User: Which surface of the target, a DUF7352 domain-containing protein from a Candidatus Pacearchaeota archaeon, does this 81-residue minibinder cover?

Target: MTTIWKFPVNISDTLTIMMPKGARILTVDTQREQPCLWAVIDEDAPLVLREFVVRGTGHDLADIDDLAYVGTFQTQQGHLIWHLFERRIITLHDVDSGGSDDGDVKVGLTA

Starting binder: MIEELRLEIVEILNRLPGYLAPVFFNNFPIQGDAEFPEEFERRGREVLESLPEEHRPAFREAVEAAKRLAEALLAEREAAQ

Folding the sequences together gives this model.
Amino acid sequence: MTTIWKFPVNISDTLTIMMPKGARILTVDTQREQPCLWAVIDEDAPLVLREFVVRGTGHDLADIDDLAYVGTFQTQQGHLIWHLFERRIITLHDVDSGGSDDGDVKVGLTA
Amino acid sequence: MIEELRLEIVEILNRLPGYLAPVFFNNFPIQGDAEFPEEFERRGREVLESLPEEHRPAFREAVEAAKRLAEALLAEREAAQ
Repeated sequence: MTTIWKFPVNISDTLTIMMPKGARILTVDTQREQPCLWAVIDEDAPLVLREFVVRGTGHDLADIDDLAYVGTFQTQQGHLIWHLFERRIITLHDVDSGGSDDGDVKVGLTA
Repeated sequence: MIEELRLEIVEILNRLPGYLAPVFFNNFPIQGDAEFPEEFERRGREVLESLPEEHRPAFREAVEAAKRLAEALLAEREAAQ
């Protein structure tokens, strides 16, 4: 079954989220002061680990080429603004398998 | 240690029916702030009583791993203060 799940987001330099494989993130926002993301998921898909990074406006972002933007959210009534990124995955094993050419986002999956 | 616990939880939950994943995550907060792992044992007993017996052993294993993960996350946070 395809449905929408909510995942809590911790504001941290790095965070790991257990998500159904192939989850498509819809948005990140703050609900009652708790940052969360919502994603379209397949309930029958196995869980995998996905790695994320949170950065504040004005903070260093020297590693931007290794990150794919997800969304922006605010805390403390808009006084703090945060940006959620997903870490690009570089695995020699998965790349050699040859995936479908489904128009993966600009994250630069290596062929 | 933390990454291994995450993988262990993922492997266990992947052996269970998919509807149990949100039940697990809602009762054992390990994906946001890790809070009060000492309560996980009590919450685990309450949830297990509502589950079909065939799923209880694996679910219990996941709760134990979640408790250890939450403890490790809290210890890591305290060390970084």

Advisor: It covers a patch of strands and adjoining loops. The binder's first helix lies across target Thr16, Met18, Pro46, Leu47 and Leu49, while the following loop and second helix reach target Trp5, Ile17, Met18 and Leu47. All structures and binding outcomes here are computer predictions, not measurements.

User: Is the binder worse after Glu3Lys/Ile9Ser?

Advisor: Yes, it is predicted to bind far worse, with no reliable placement. Lys3 removes a like-charge pairing with target Glu51, but Ser9 gives up isoleucine's greasy contact with target Met18. Either edit could be responsible.

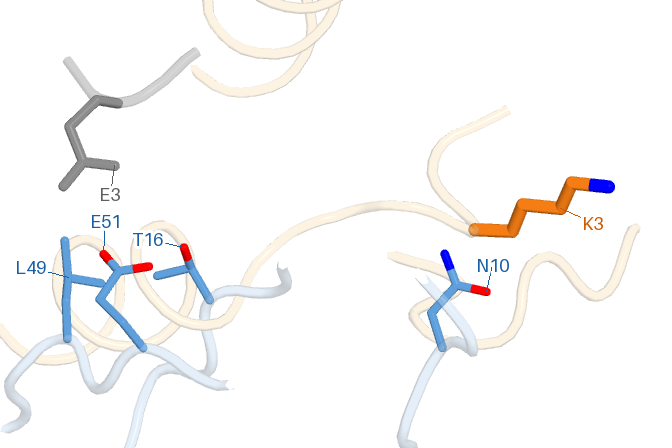
Glu3Lys near target Thr16, Leu49 and Glu51, with the old side chain gray, the new one orange and target residues blue. Dashes in these pictures mark polar contacts in a single prediction; the text counts only contacts that most of the models share.

User: What is the expected outcome of Glu3Gln/Asn14Leu?

Advisor: Probably much weaker binding, and the model cannot settle on a pose. Binder Asn14 rests against target Pro46 and Leu47 and hydrogen-bonds to the latter's backbone. Leucine's side chain cannot make that bond, which may outweigh neutralizing Glu3.

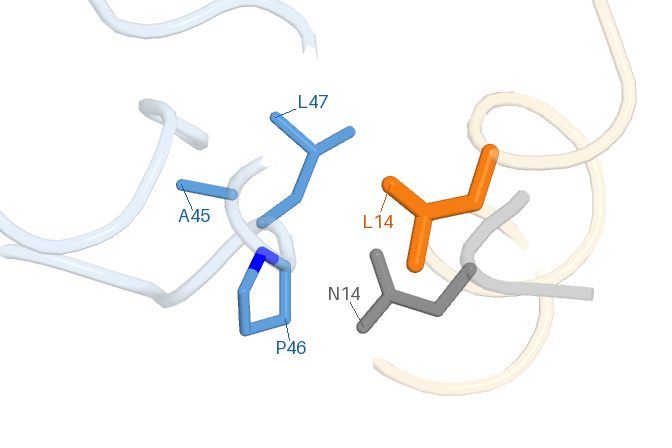
Asn14Leu beside target Pro46 and Leu47.

User: Which way does binding move with Leu13Lys/Ala21Val?

Advisor: Sharply downward in the prediction, leaving no dependable pose. Lys13 puts a charge where leucine meets hydrophobic target Leu47, plausibly a poor trade. Val21 also enlarges a loop residue that only grazes target Trp5 and Leu47.

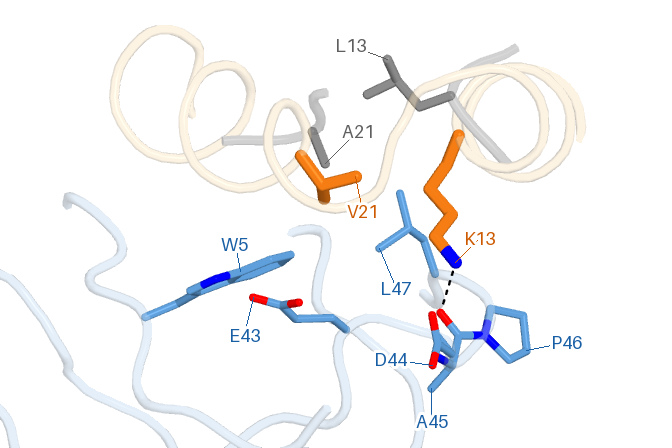
Leu13Lys/Ala21Val near target Trp5 and Leu47.

User: Should we expect Gly18Pro/Asn26Met to improve the binder?

Advisor: Yes, improvement is expected, and this becomes the best design so far. Binder Gly18 only brushes target Trp5 and Glu43, whereas Pro18 sits against target Asp44 and may stiffen the loop. Position 26 makes no lasting contact either way. Binder Glu3 also leaves target Glu51, though binder Gln31 loses target Ile17. Neither edit can take sole credit.

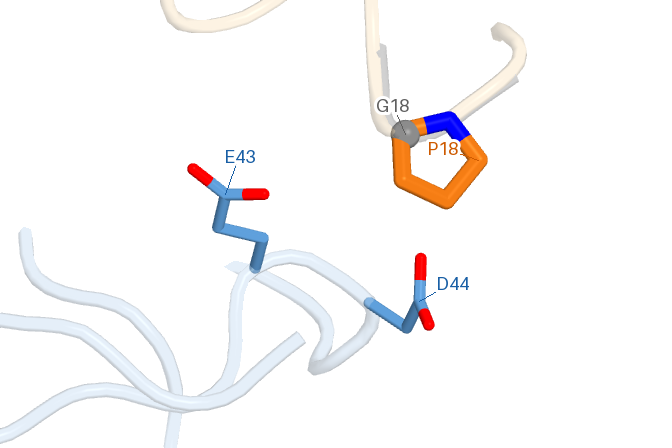
Gly18Pro beside target Glu43 and Asp44.

User: Does Leu7Phe/Ala21Leu leave that design worse off?

Advisor: Yes, predicted binding is much poorer. Phe7 keeps leucine's contact with target Leu49, and Leu21 presses on target Trp5 and Leu47, more than alanine does. But the binder shifts: Pro18 trades target Asp44 for Glu43, and Arg6 loses target Met18. The extra bulk may prevent a snug fit.

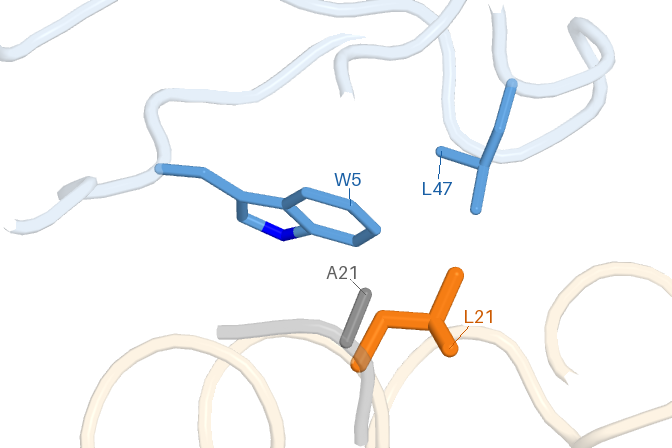
Ala21Leu against target Trp5 and Leu47.

User: What should come of Arg6Trp/Ile9Phe?

Advisor: Probably unchanged binding, so neither edit is kept. Trp6 retains arginine's contacts with target Thr16 and Leu49 but not Met18, which Phe9 covers as isoleucine does. The pose shifts, with binder Leu13 gaining target Met18 and binder Leu7 losing target Leu49. Gains and losses seem to cancel.

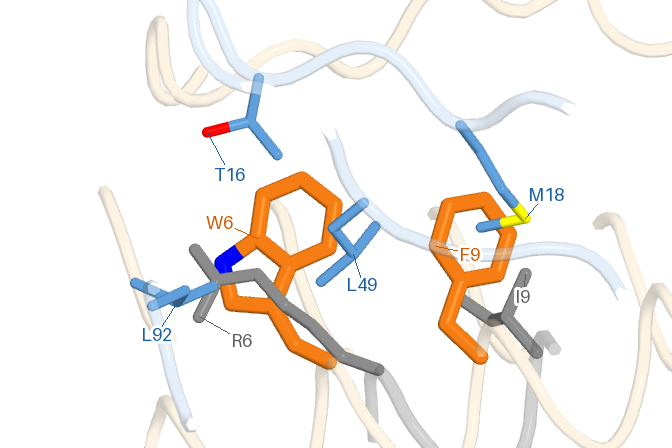
Arg6Trp/Ile9Phe near target Thr16, Met18 and Leu49.

User: In which direction does Val10Trp/Asn14Val take binding?

Advisor: Steeply downward, the model predicts, and it finds no convincing pose. Binder Val10 nestles among target Met18, Leu47 and Leu49, where tryptophan may be too large. Val14 also lacks the amide to bond with target Leu47's backbone.

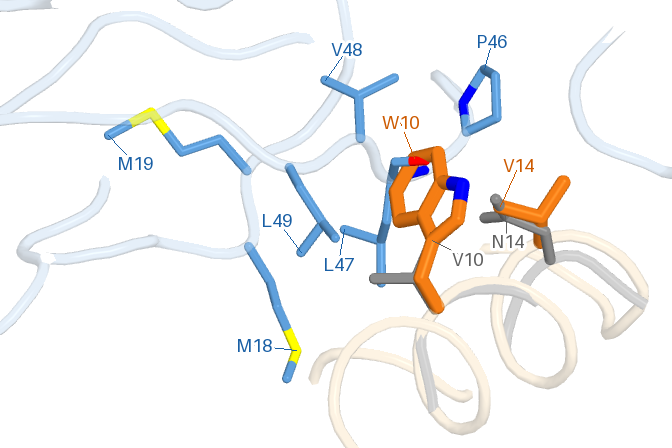
Val10Trp/Asn14Val over target Met18, Pro46, Leu47 and Leu49.

User: Would Ile9Gln/Asn14Val be an improvement?

Advisor: No, expect a large decline, again without a trustworthy pose. Gln9 brings a polar group to the contact with target Met18, and Val14 forfeits asparagine's hydrogen bond. Both losses could matter.

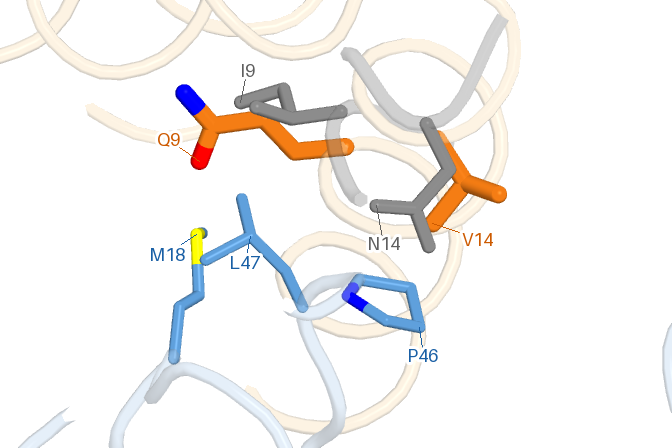
Ile9Gln/Asn14Val near target Met18, Pro46 and Leu47.

User: Is Glu3Arg/Phe24Gln worse than the best design so far?

Advisor: No, it is predicted to bind better, and both edits carry forward. Arg3 makes no steady contact, giving up the hydrogen bond Glu3 has by now formed with target Thr16. Gln24 bonds to target Lys6's backbone, where phenylalanine has no stable contact.

The binder repositions: Leu13 gains target Met18 and Val23 gains target Trp5 and Leu47, while Arg6 and Ile9 leave target Met18 and Pro22 leaves target Trp5. The new bond and packing may explain the gain, though neither edit is tested alone.

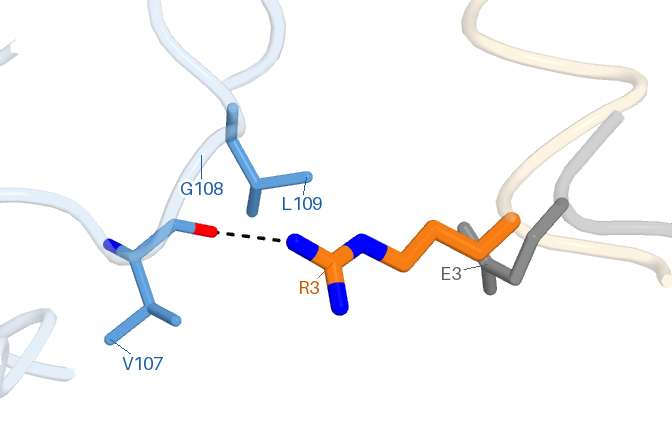
Glu3Arg near target Val107, Gly108 and Leu109.

User: What outcome is likely for Val10Leu/Pro18Gly?

Advisor: Probably greatly diminished binding, with no credible pose. Even leucine may crowd valine's place among target Met18, Leu47 and Leu49, while Gly18 removes the ring resting on target Asp44.

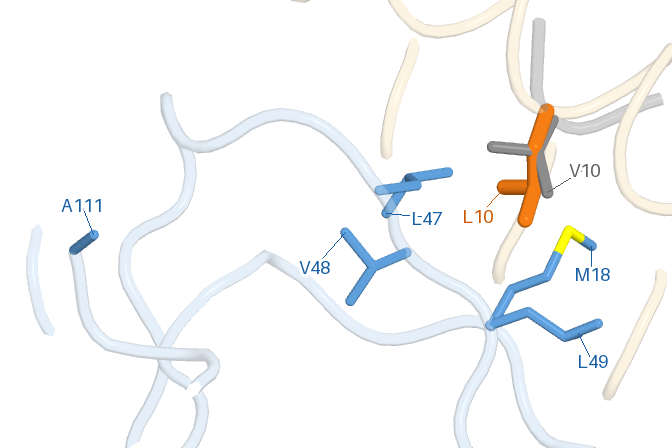
Val10Leu among target Met18, Leu47 and Leu49.

User: Does binding go up or down with Pro18Gly/Asp33Asn?

Advisor: Far down, as modelled, and placement becomes uncertain. Binder Asp33 has no regular target partner, so suspicion falls on losing proline's rigidity and its contact with target Asp44. The starting binder does dock with glycine, so its surroundings may matter.

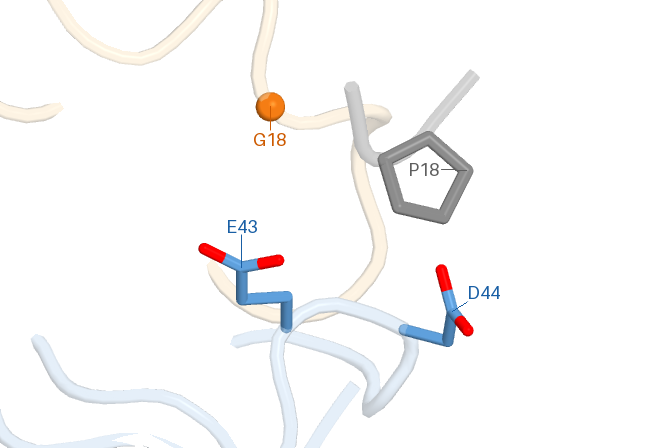
Pro18Gly beside target Glu43 and Asp44.

User: Should Arg6Leu/Leu7Phe help?

Advisor: No, expect a steep decline. Shorter Leu6 hardly reaches target Thr16 and Leu49, which arginine lies against. Phe7 still meets target Leu49, but binder Ile30 loses it. Binder Met26 gains target Met18 while Gln31 loses target Ile17. Thinner coverage of target Leu49 may be the cost.

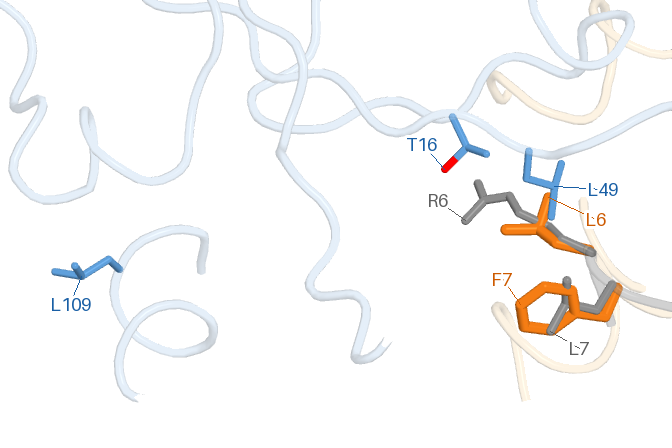
Arg6Leu/Leu7Phe near target Thr16 and Leu49.

User: Does Val23Thr/Ile30Asn make a worse binder?

Advisor: Yes, far worse by prediction. Thr23 merely skims target Trp5, where valine covers both Trp5 and Leu47. Asn30 meets target Leu15 instead of Thr16, Met18 and Leu49. The pose moves, and binder Gln31 loses its bond to target Pro8's backbone. Polar groups seem ill suited to these largely hydrophobic spots.

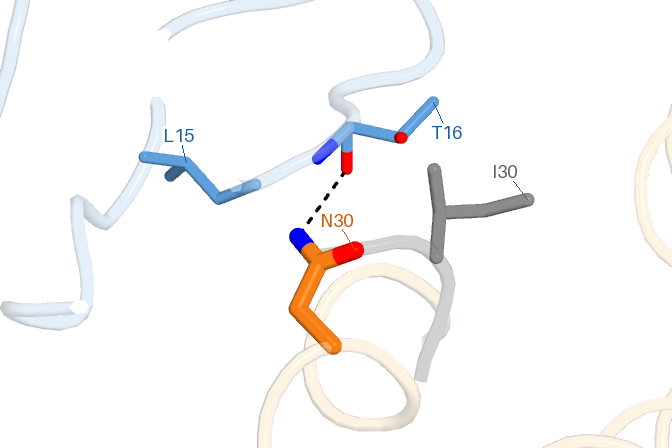
Ile30Asn near target Leu15 and Thr16.

User: What is expected from Leu7Glu/Val10Glu?

Advisor: Probably much weaker binding, with no well-defined pose. Both original side chains touch target Leu49, and valine also meets target Met18 and Leu47. Burying carboxylates against this greasy patch is likely costly.

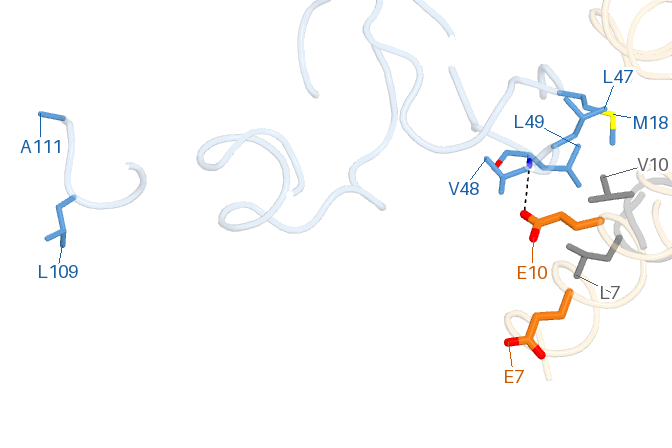
Leu7Glu/Val10Glu over target Met18, Leu47 and Leu49.

User: Which direction does binding take with Arg6His/Ile30Met?

Advisor: Strongly downward, according to the model. His6 keeps arginine's contacts with target Thr16 and Leu49, but Met30 only grazes target Thr16, Met18 and Leu49. That suggests isoleucine's branched shape matters as well as its hydrophobicity, though histidine may share the blame.

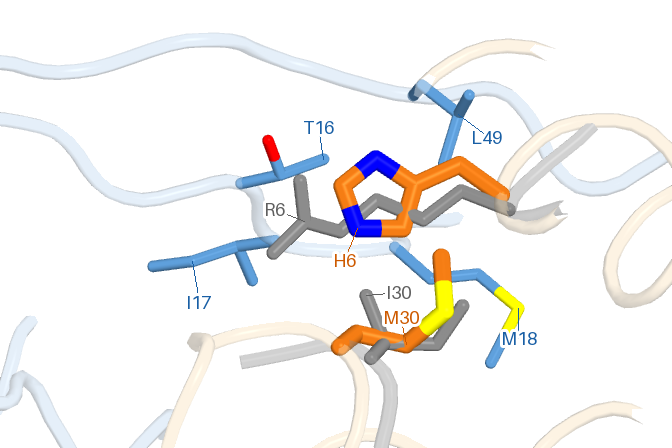
Arg6His/Ile30Met near target Thr16, Met18 and Leu49.

User: Can we expect a gain from Pro18Val/Asp33Glu?

Advisor: No, expect a major loss, with the pose unresolved. Valine offers a nonpolar side chain near target Asp44 but lacks proline's backbone ring, which may shape the loop. Glu33 preserves the charge of a residue with no consistent target contact.

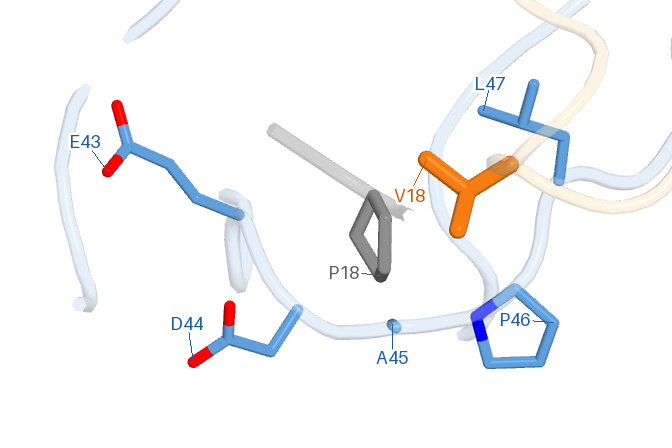
Pro18Val near target Glu43 and Asp44.

User: Is binding worse with Asn14Met/Pro18Asp?

Advisor: Yes, it is predicted to be far worse, and no clear pose emerges. Met14 cannot reproduce asparagine's bond to target Leu47's backbone. Asp18 replaces proline with a negative charge beside target Asp44, inviting repulsion.

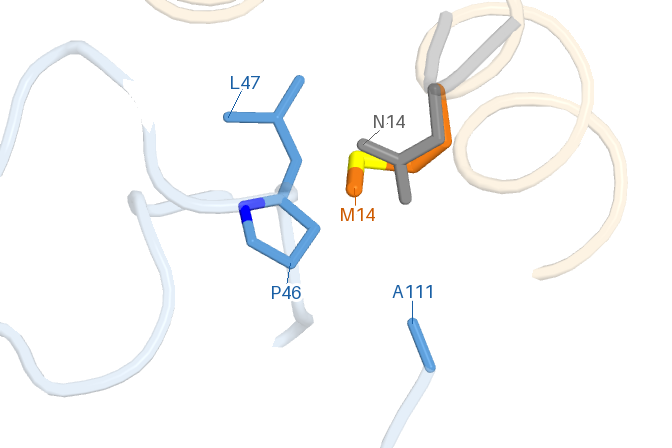
Asn14Met beside target Pro46 and Leu47.

User: What is the likely result of Glu11Asp/Asp33Tyr?

Advisor: Probably much poorer binding. Neither position holds a target contact before or after, so direct contacts don't explain it. The binder shifts, with Leu20 gaining target Trp5, Pro18 losing target Asp44, and Ile30 losing target Thr16 and Leu49.

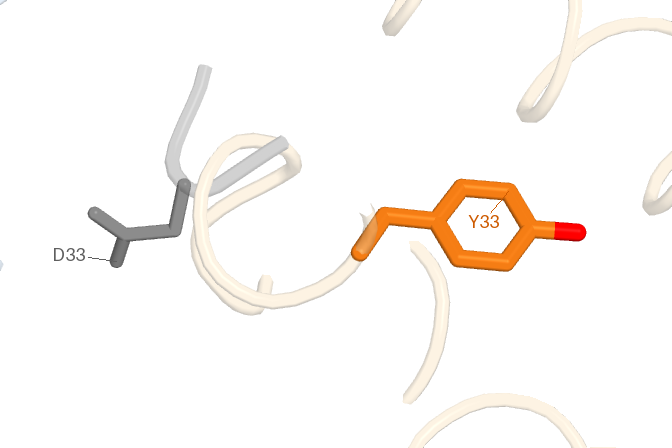
Asp33Tyr, with no target residue close enough to draw.

User: Which design is best overall?

Advisor: The one carrying Glu3Arg/Gly18Pro/Phe24Gln/Asn26Met. It has a confidently modelled interface and is predicted to bind far better than the starting binder.

Final binder: MIRELRLEIVEILNRLPPYLAPVQFMNFPIQGDAEFPEEFERRGREVLESLPEEHRPAFREAVEAAKRLAEALLAEREAAQ

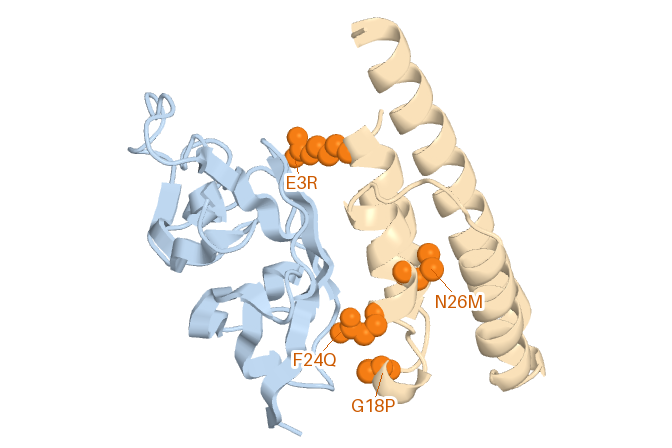
The final complex, with the target pale blue, the binder pale orange and the changed side chains as orange spheres.

User: What does this target want from a binder?

Advisor: The predictions favor closely fitted hydrophobic side chains over target Met18, Leu47 and Leu49, supplied by binder Leu7, Val10, Leu13 and Ile30, with Val23 reaching target Trp5. Binder position 6 seems to need enough reach to cover target Thr16 and Leu49, and position 18 favors proline against target Asp44.

Around that core, they favor amides that hydrogen-bond to the target's backbone: binder Asn14 to Leu47, Gln24 to Lys6, Asn27 to Met18 and Gln31 to Pro8.

Since every variant pairs two edits, individual preferences remain inferences. Still, the predictions argue against polar or charged replacements in the core, extra bulk at binder positions 7, 10 and 21, nonpolar substitutes for Asn14, and giving up Pro18.